How does a binder grip a surface where acidic side chains lie among small hydrophobic patches? It has to cover the greasy parts while giving each carboxylate a partner or access to water. That is the problem at this mostly helical site on a metalloregulator ArsR/SmtB family transcription factor from Chloroflexota. Every structure and outcome here comes from prediction rather than measurement.

The target: MNPVQLDADRLAAMLRALSNPVRLEIIRTLAHVGEQQCIDLTRETDLAQSTVSEHLRVLKDAGLIQPCGPGPRSGYCIRADALLWLKQALIAL

The starting nanobody: QVQLQESGGGLVQAGGSLRLSCAASGSGGSVFRDGWYRQAPGKQRELLASITKGGRAYYADSVKDRFTISRDNAKNTVYLQINSLKPEDTAVYYCNSIDITNPDGLDDYWGQGTQVTVSS

Predicted structure:
Amino acid sequence: MNPVQLDADRLAAMLRALSNPVRLEIIRTLAHVGEQQCIDLTRETDLAQSTVSEHLRVLKDAGLIQPCGPGPRSGYCIRADALLWLKQALIAL
Amino acid sequence: QVQLQESGGGLVQAGGSLRLSCAASGSGGSVFRDGWYRQAPGKQRELLASITKGGRAYYADSVKDRFTISRDNAKNTVYLQINSLKPEDTAVYYCNSIDITNPDGLDDYWGQGTQVTVSS
Repeated sequence: MNPVQLDADRLAAMLRALSNPVRLEIIRTLAHVGEQQCIDLTRETDLAQSTVSEHLRVLKDAGLIQPCGPGPRSGYCIRADALLWLKQALIAL
Repeated sequence: QVQLQESGGGLVQAGGSLRLSCAASGSGGSVFRDGWYRQAPGKQRELLASITKGGRAYYADSVKDRFTISRDNAKNTVYLQINSLKPEDTAVYYCNSIDITNPDGLDDYWGQGTQVTVSS
């Protein structure tokens, strides 16, 4: 069984999520601050809350970040396992 | 267009301190993250510290005991306090700003640099 073929939908979804400069900077910010830290990006930027929420939804649906902290307005943190998987998938191309 | 101007560099003796300033002017998008870099002759430019608009800071391991980044949003100015300076800190120091111009785009601005020279 070829692992690359089985995971092609996952790889494509991640690449689509990252094909935006703003989402790339969100990922860099979450990775820089700490892989275990929960960050409320509406407090860290002056982008409109709806704009930030849409970017975060796209990254979450692609499995790159996860919600964390208590309550419905909790922040997000990086999924380090997903980033590692993505790096390995790109190497295998 | 945003213009970045560094200031605060100069000649200082080892063990001393400087406060570098990066003032932003002009029209542009919304600041997302600012940073300070340095480049010594013959070396690659290195990231020293960055700060989000909301004040969350990151530091390179090589400097996190001695350098502090901060920002004054009212003045559109970012600072780098550099303490306990050593001759190996001699470099041109650059500020950088990542601005969001629209929900799908950003701009990356750089200043022209300010020289820091540390003598023994």

Numbering runs sequentially along each chain, without an antibody scheme. The binder's CDR1 loop lies against target Glu25, Thr29 and Asp46, CDR2 meets target His32 and Glu44, and CDR3 reaches target Pro21, Val22 and His55. Each mutant makes swaps in the incumbent, the best binder so far, and they carry forward only if it does better.

Q: What's the binding outcome of glutamine in place of Lys53 and arginine in place of Leu106?

A: A large predicted reduction. In the incumbent, Lys53 forms a salt bridge with target Asp46, and Leu106 rests against target Pro21 and Glu25. The mutant cannot be placed reliably. Losing either the charge pair or the compact hydrophobic contact could be responsible.

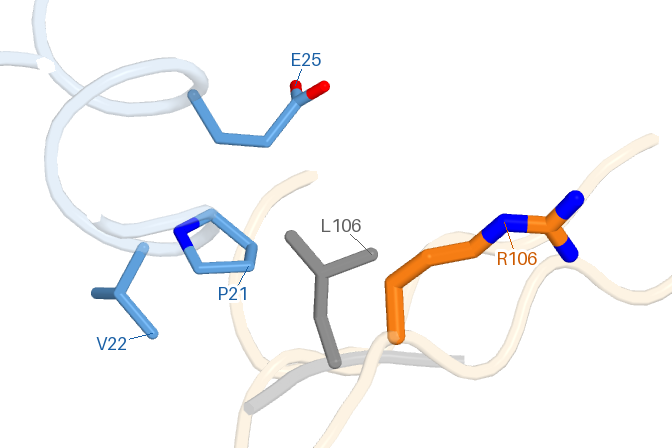
Arginine in place of Leu106, overlaid on the earlier pose near target Pro21, Val22 and Glu25, with the old side chain gray, the new one orange and target residues blue. Only one of the repeated predictions is pictured each time, with dashes for its possible hydrogen bonds; the discussion ignores those that don't recur across predictions.

Q: Is tyrosine in place of Thr52, with glutamate in place of Tyr58, a neutral change for binding?

A: No, it's predicted to be highly detrimental. Binder Thr52 hydrogen-bonds to target Glu44, and binder Tyr58 lies against target His32. No dependable complex emerges after the swaps, perhaps because they add bulk and negative charge near an acidic surface.

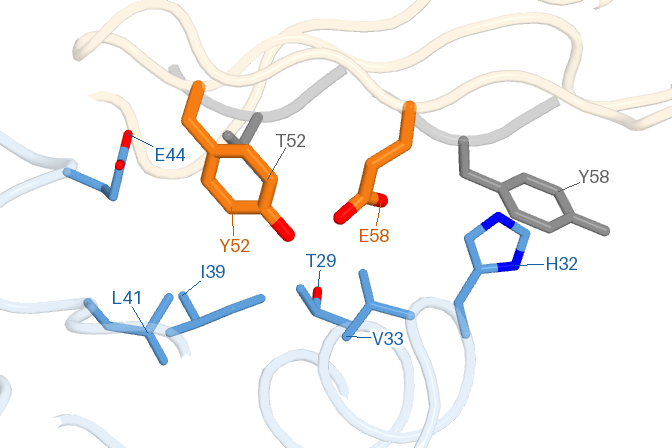
Tyrosine in place of Thr52 and glutamate in place of Tyr58, near target His32, Ile39 and Glu44.

Q: Would asparagine in place of Tyr58 hurt how this binder sticks to the target?

A: Yes, it's predicted to hurt badly. This swap alone leaves the binder's position uncertain. In these surroundings, a short polar amide apparently cannot make up for the ring's contact with target His32.

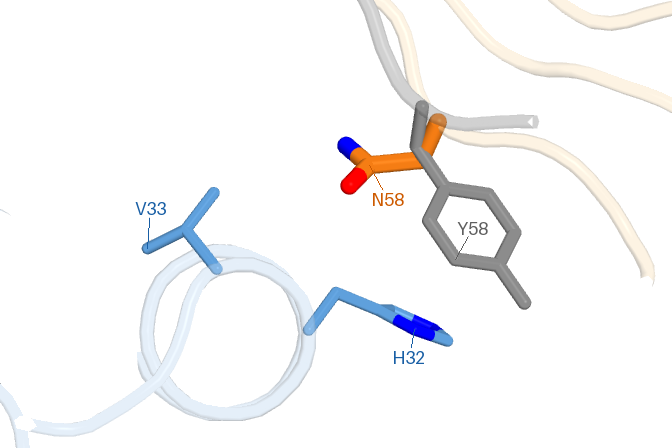
Asparagine in place of Tyr58, beside target His32 and Val33.

Q: How would binding shift if the binder took on serine in place of Asn102?

A: It would probably strengthen, and this mutant becomes the incumbent. The asparagine only grazes target Val22, while the smaller serine grazes target Val22 and Leu47. Such faint contacts do not explain the gain.

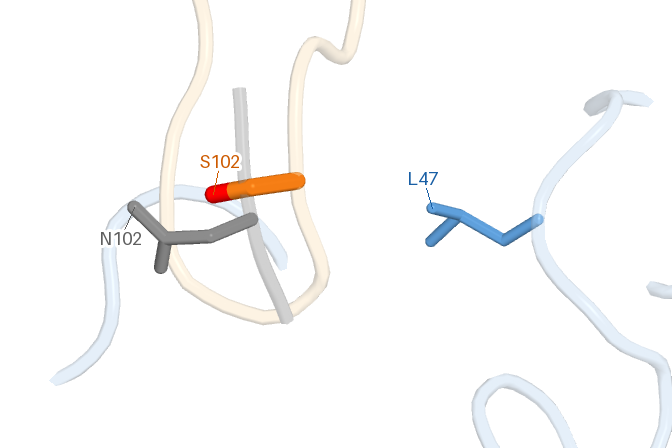
Serine in place of Asn102, near target Leu47.

Q: What's the outcome of glutamine in place of Ser30, serine in place of Thr52 and serine in place of Gly105?

A: A steep drop in predicted binding. Binder Gln30 trades a hydrogen bond to the backbone of target Asp46 for one to that of target Leu47. Binder Ser52 keeps the bond to target Glu44, and position 105 stays peripheral. Elsewhere, binder Phe32 loses target Thr29 and Glu44, and binder Arg33 loses its bond to target His32, so the cost may lie in a disturbed CDR1.

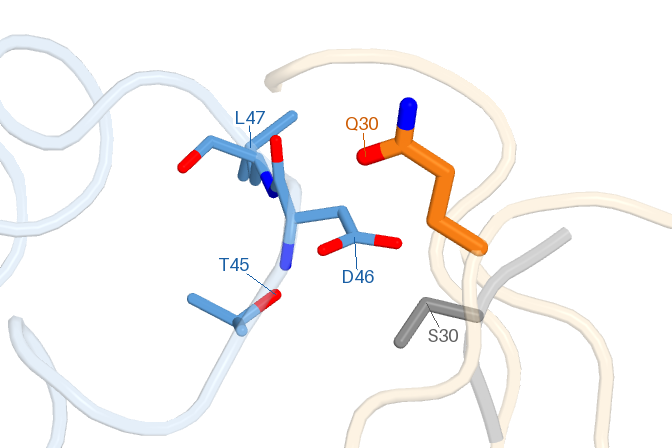
Glutamine in place of Ser30, beside target Thr45, Asp46 and Leu47.

Q: Is tyrosine in place of Arg33, with valine in place of Gly105, neutral as far as binding goes?

A: No, it's expected to be very harmful. The tyrosine hydrogen-bonds to target Glu25 but cannot reproduce arginine's salt bridge, while the valine merely brushes target Val22. Binder Phe32 and Lys53 also lose hold of target Glu44. The missing charge is a plausible cause, though it is not tested alone.

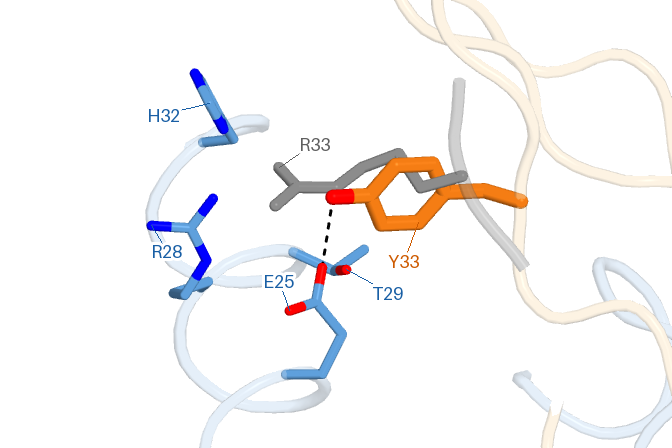
Tyrosine in place of Arg33, among target Glu25, Arg28, Thr29 and His32.

Q: Would isoleucine in place of Phe32 and proline in place of Gly54 hurt binding?

A: Yes, the predicted damage is large. The phenylalanine spans target Glu25, Ile26, Thr29 and Glu44, whereas isoleucine reaches only the first two. Binder positions 53 and 54 both lose their backbone hydrogen bonds to target Glu44, consistent with proline lacking an amide hydrogen and restricting the turn.

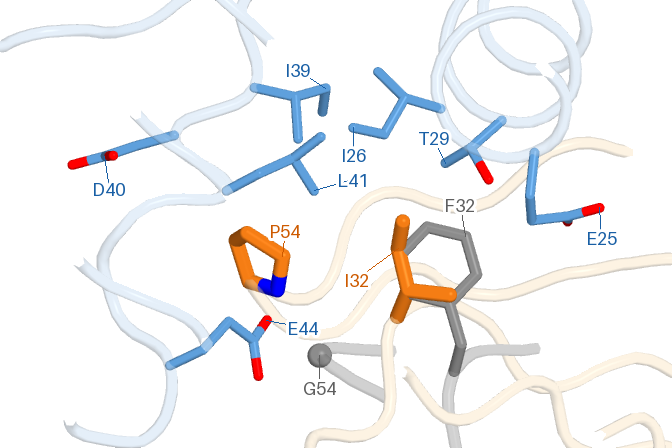
Isoleucine in place of Phe32 and proline in place of Gly54, near target Glu25, Ile26, Thr29 and Glu44.

Q: How would binding shift with histidine in place of Gly54, glycine in place of Arg56 and valine in place of Leu106?

A: It would probably not shift, so the incumbent stays. The histidine keeps the backbone bond to target Glu44 and adds contact with target Arg43, and the valine touches target Val22 as well as Pro21 and Glu25. Removing the arginine gives up target Gln37, Cys38 and Ile39, and binder Asp104 loses its bond to target Asn20. Gains and losses may cancel.

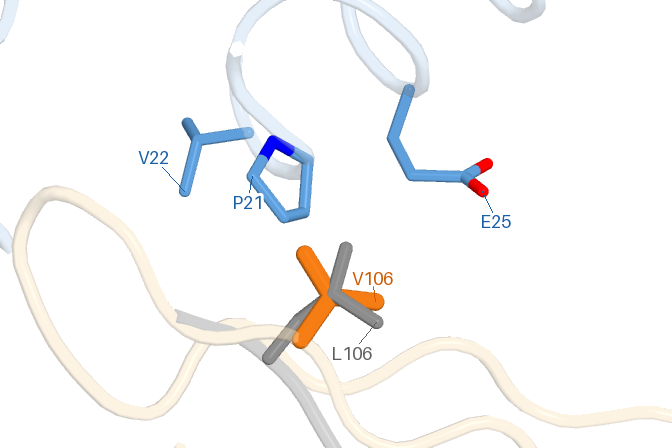
Valine in place of Leu106, beside target Pro21, Val22 and Glu25.

Q: What comes of aspartate in place of Ser30, histidine in place of Phe32 and valine in place of Tyr58?

A: Much weaker predicted binding, with no trustworthy arrangement of the pair. The incumbent's Ser30 touches target Asp46, so an aspartate there may be repelled. The other swaps put a more polar ring where phenylalanine packs and remove the tyrosine beside target His32.

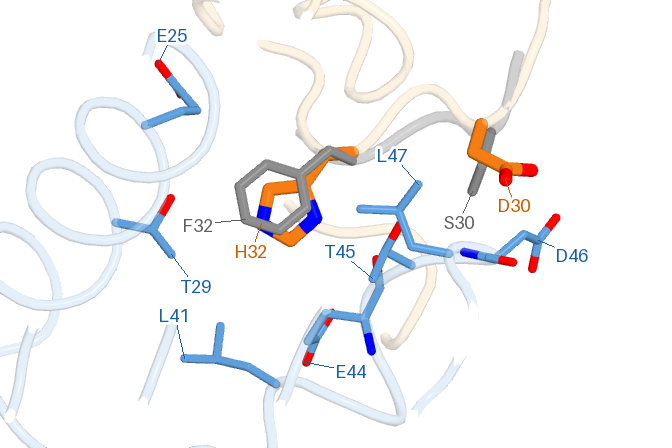
Histidine in place of Phe32 and aspartate in place of Ser30, overlaid on the earlier pose near target Glu25, Thr29 and Asp46.

Q: Is it neutral to put leucine in place of Phe32, tyrosine in place of Arg33 and asparagine in place of Tyr58?

A: No, modelled binding suffers greatly, and the binder finds no clear seat. The swaps remove the ring on target Thr29, the charge paired with target Glu25 and the ring on target His32. The asparagine has already proved costly alone, so the share of the others is unclear.

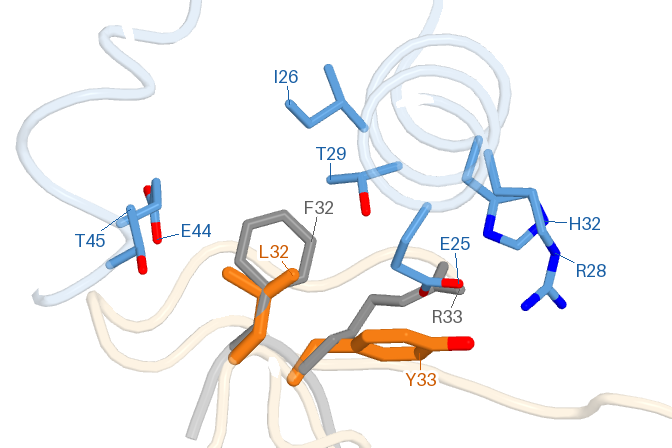
Tyrosine in place of Arg33 and leucine in place of Phe32, overlaid on the earlier pose near target Glu25, Thr29 and His32.

Q: Would phenylalanine in place of Arg33 and leucine in place of Pro103 hurt the binder's grip?

A: Yes, it's predicted to hurt severely. The arginine pairs with target Glu25, and the proline sits against target Thr51 while its backbone bonds to target His55. The mutant's contacts are too uncertain to read, but the result again suggests that an aromatic ring is a poor substitute for that positive charge.

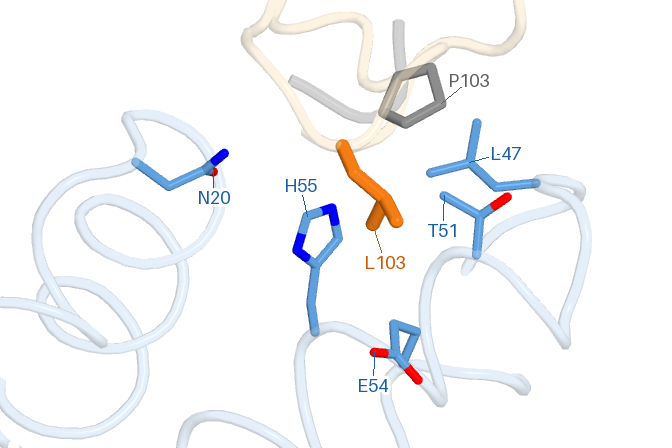
Leucine in place of Pro103, near target Thr51, Glu54 and His55.

Q: How would binding respond to methionine in place of Arg56 and tyrosine in place of Leu106?

A: It would likely weaken. Methionine lies against target Val33, Gln37 and Ile39 but lacks arginine's hydrogen bonds to Gln37 and the Cys38 backbone. The tyrosine gains a bond to target Glu25, while binder Arg33 loses one to target His32. The new contacts apparently fail to repay the losses.

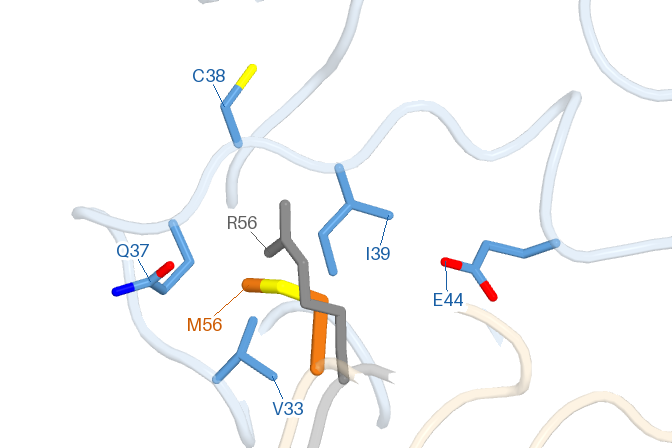
Methionine in place of Arg56, near target Val33, Gln37, Cys38 and Ile39.

Q: What's the binding outcome of asparagine in place of Thr52, asparagine in place of Tyr58 and phenylalanine in place of Leu106?

A: A large computed reduction, without a reliable picture of the complex. The replaced side chains meet target Glu44, His32 and Pro21, respectively. Asparagine at binder position 58 could account for the result by itself, so little can be inferred about its companions.

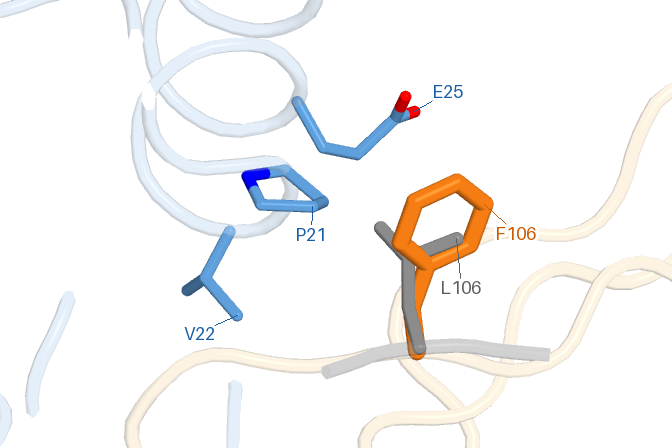
Phenylalanine in place of Leu106, overlaid on the earlier pose beside target Pro21, Val22 and Glu25.

Q: Is histidine in place of Arg56, with arginine in place of Pro103, a neutral change?

A: No, it's predicted to be beneficial, and both swaps join Ser102 in the incumbent. The histidine keeps contact with target Ile39 but drops the bonds to target Gln37 and Cys38, which therefore seem dispensable. The new arginine meets target Thr51 and His55 as proline does. These contacts leave the improvement unexplained.

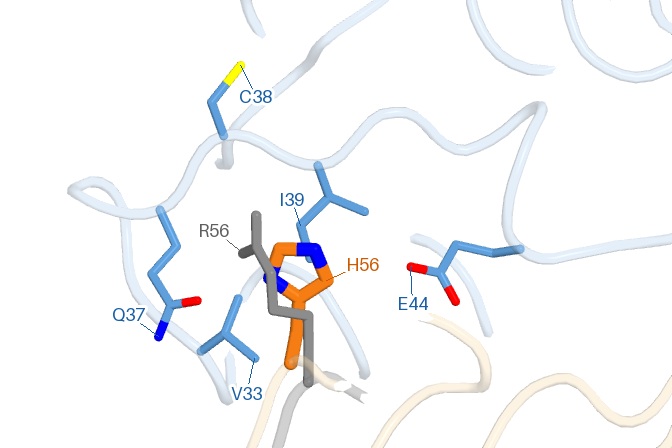
Histidine in place of Arg56, near target Gln37, Cys38 and Ile39.

Q: Would glutamate in place of Asp104 and asparagine in place of Gly105 hurt binding?

A: No, no real effect is predicted, and neither swap is kept. The longer glutamate loses aspartate's hydrogen bond to target Asn20, and the asparagine only skims target Val22, as glycine does. That bond probably contributes little.

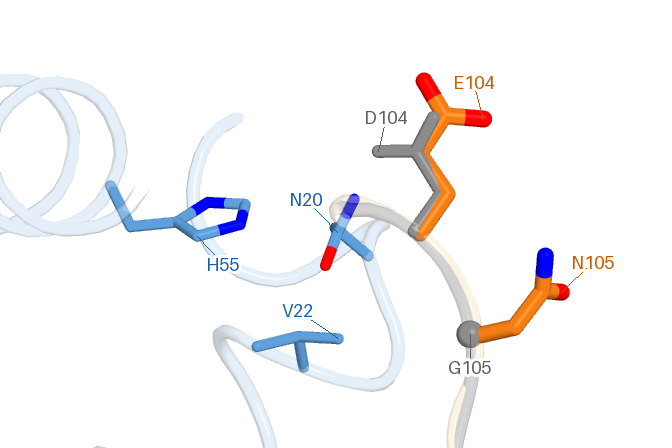
Glutamate in place of Asp104 and asparagine in place of Gly105, near target Asn20, Val22 and His55.

Q: How would binding shift if the binder took on threonine in place of Asp34, glycine in place of Tyr58 and arginine in place of Asp108?

A: It's predicted to strengthen, and all three are kept. Neither aspartate has a steady target contact, nor does the threonine, but the arginine forms a salt bridge with target Glu25, despite lying near target Arg28. Shedding two negative charges may also suit this acidic site.

The glycine hardly reaches target His32, yet binder Leu47 now packs against that histidine and binder Ser50 hydrogen-bonds to it. The backbone of binder Ala57 bonds to target Gln37, while CDR1 gives up some contacts. Removing the ring may let its neighbours move closer, although no single swap can take the credit.

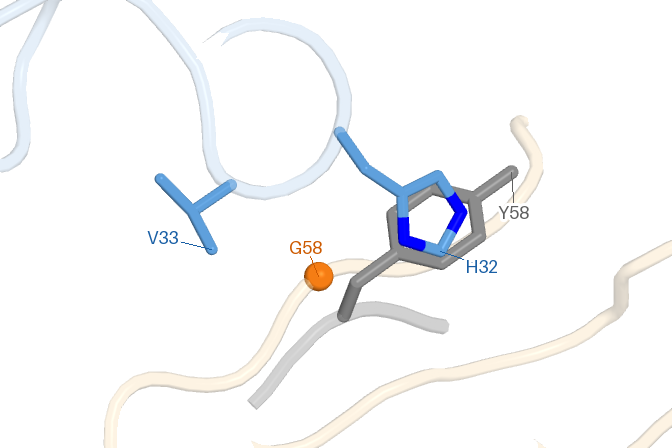
Glycine in place of Tyr58, beside target His32 and Val33.

This mutant is the best design overall, with a confidently modelled interface and far better predicted binding than the start. It carries Thr34, His56, Gly58, Ser102, Arg103 and Arg108.

Its sequence: QVQLQESGGGLVQAGGSLRLSCAASGSGGSVFRTGWYRQAPGKQRELLASITKGGHAGYADSVKDRFTISRDNAKNTVYLQINSLKPEDTAVYYCNSIDITSRDGLDRYWGQGTQVTVSS

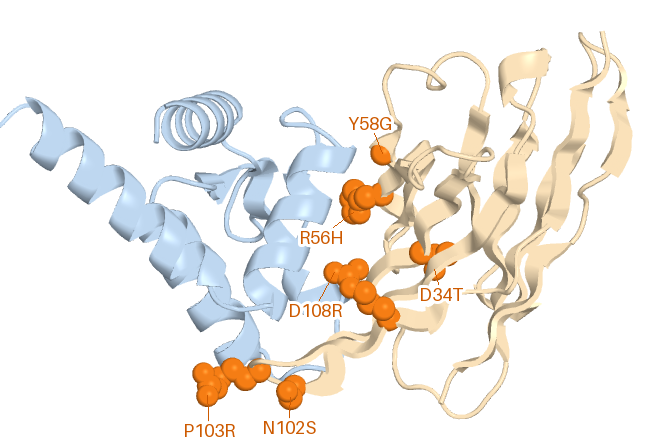
The final complex, with the target pale blue, the binder pale orange and side chains that differ from the start as orange spheres.

The predictions favor a binder that meets the target's acids with positive charges and hydrogen bonds. Binder Arg33 and Arg108 pair with target Glu25, and binder Lys53 with target Asp46. Target Glu44 takes a small hydroxyl side chain at binder position 52 and backbone bonds from positions 53 and 54.

They also favor a broad hydrophobic ring at binder position 32, with aliphatic side chains at 98, 100 and 106 covering the area around target Pro21, Val22 and Glu25. Target His32 appears to need company, either from binder Tyr58 or from binder Leu47 and Ser50 when position 58 is glycine. Binder positions 56, 103 and 104 allow some variety, and serine is preferred to asparagine at 102.

The clearest swap to avoid is asparagine at binder position 58. On the less certain evidence of combined swaps, the predictions also discourage removing the binder's positive charge at 33 or 53, shrinking Phe32, replacing Ser30 with glutamine or aspartate, and putting proline at 54.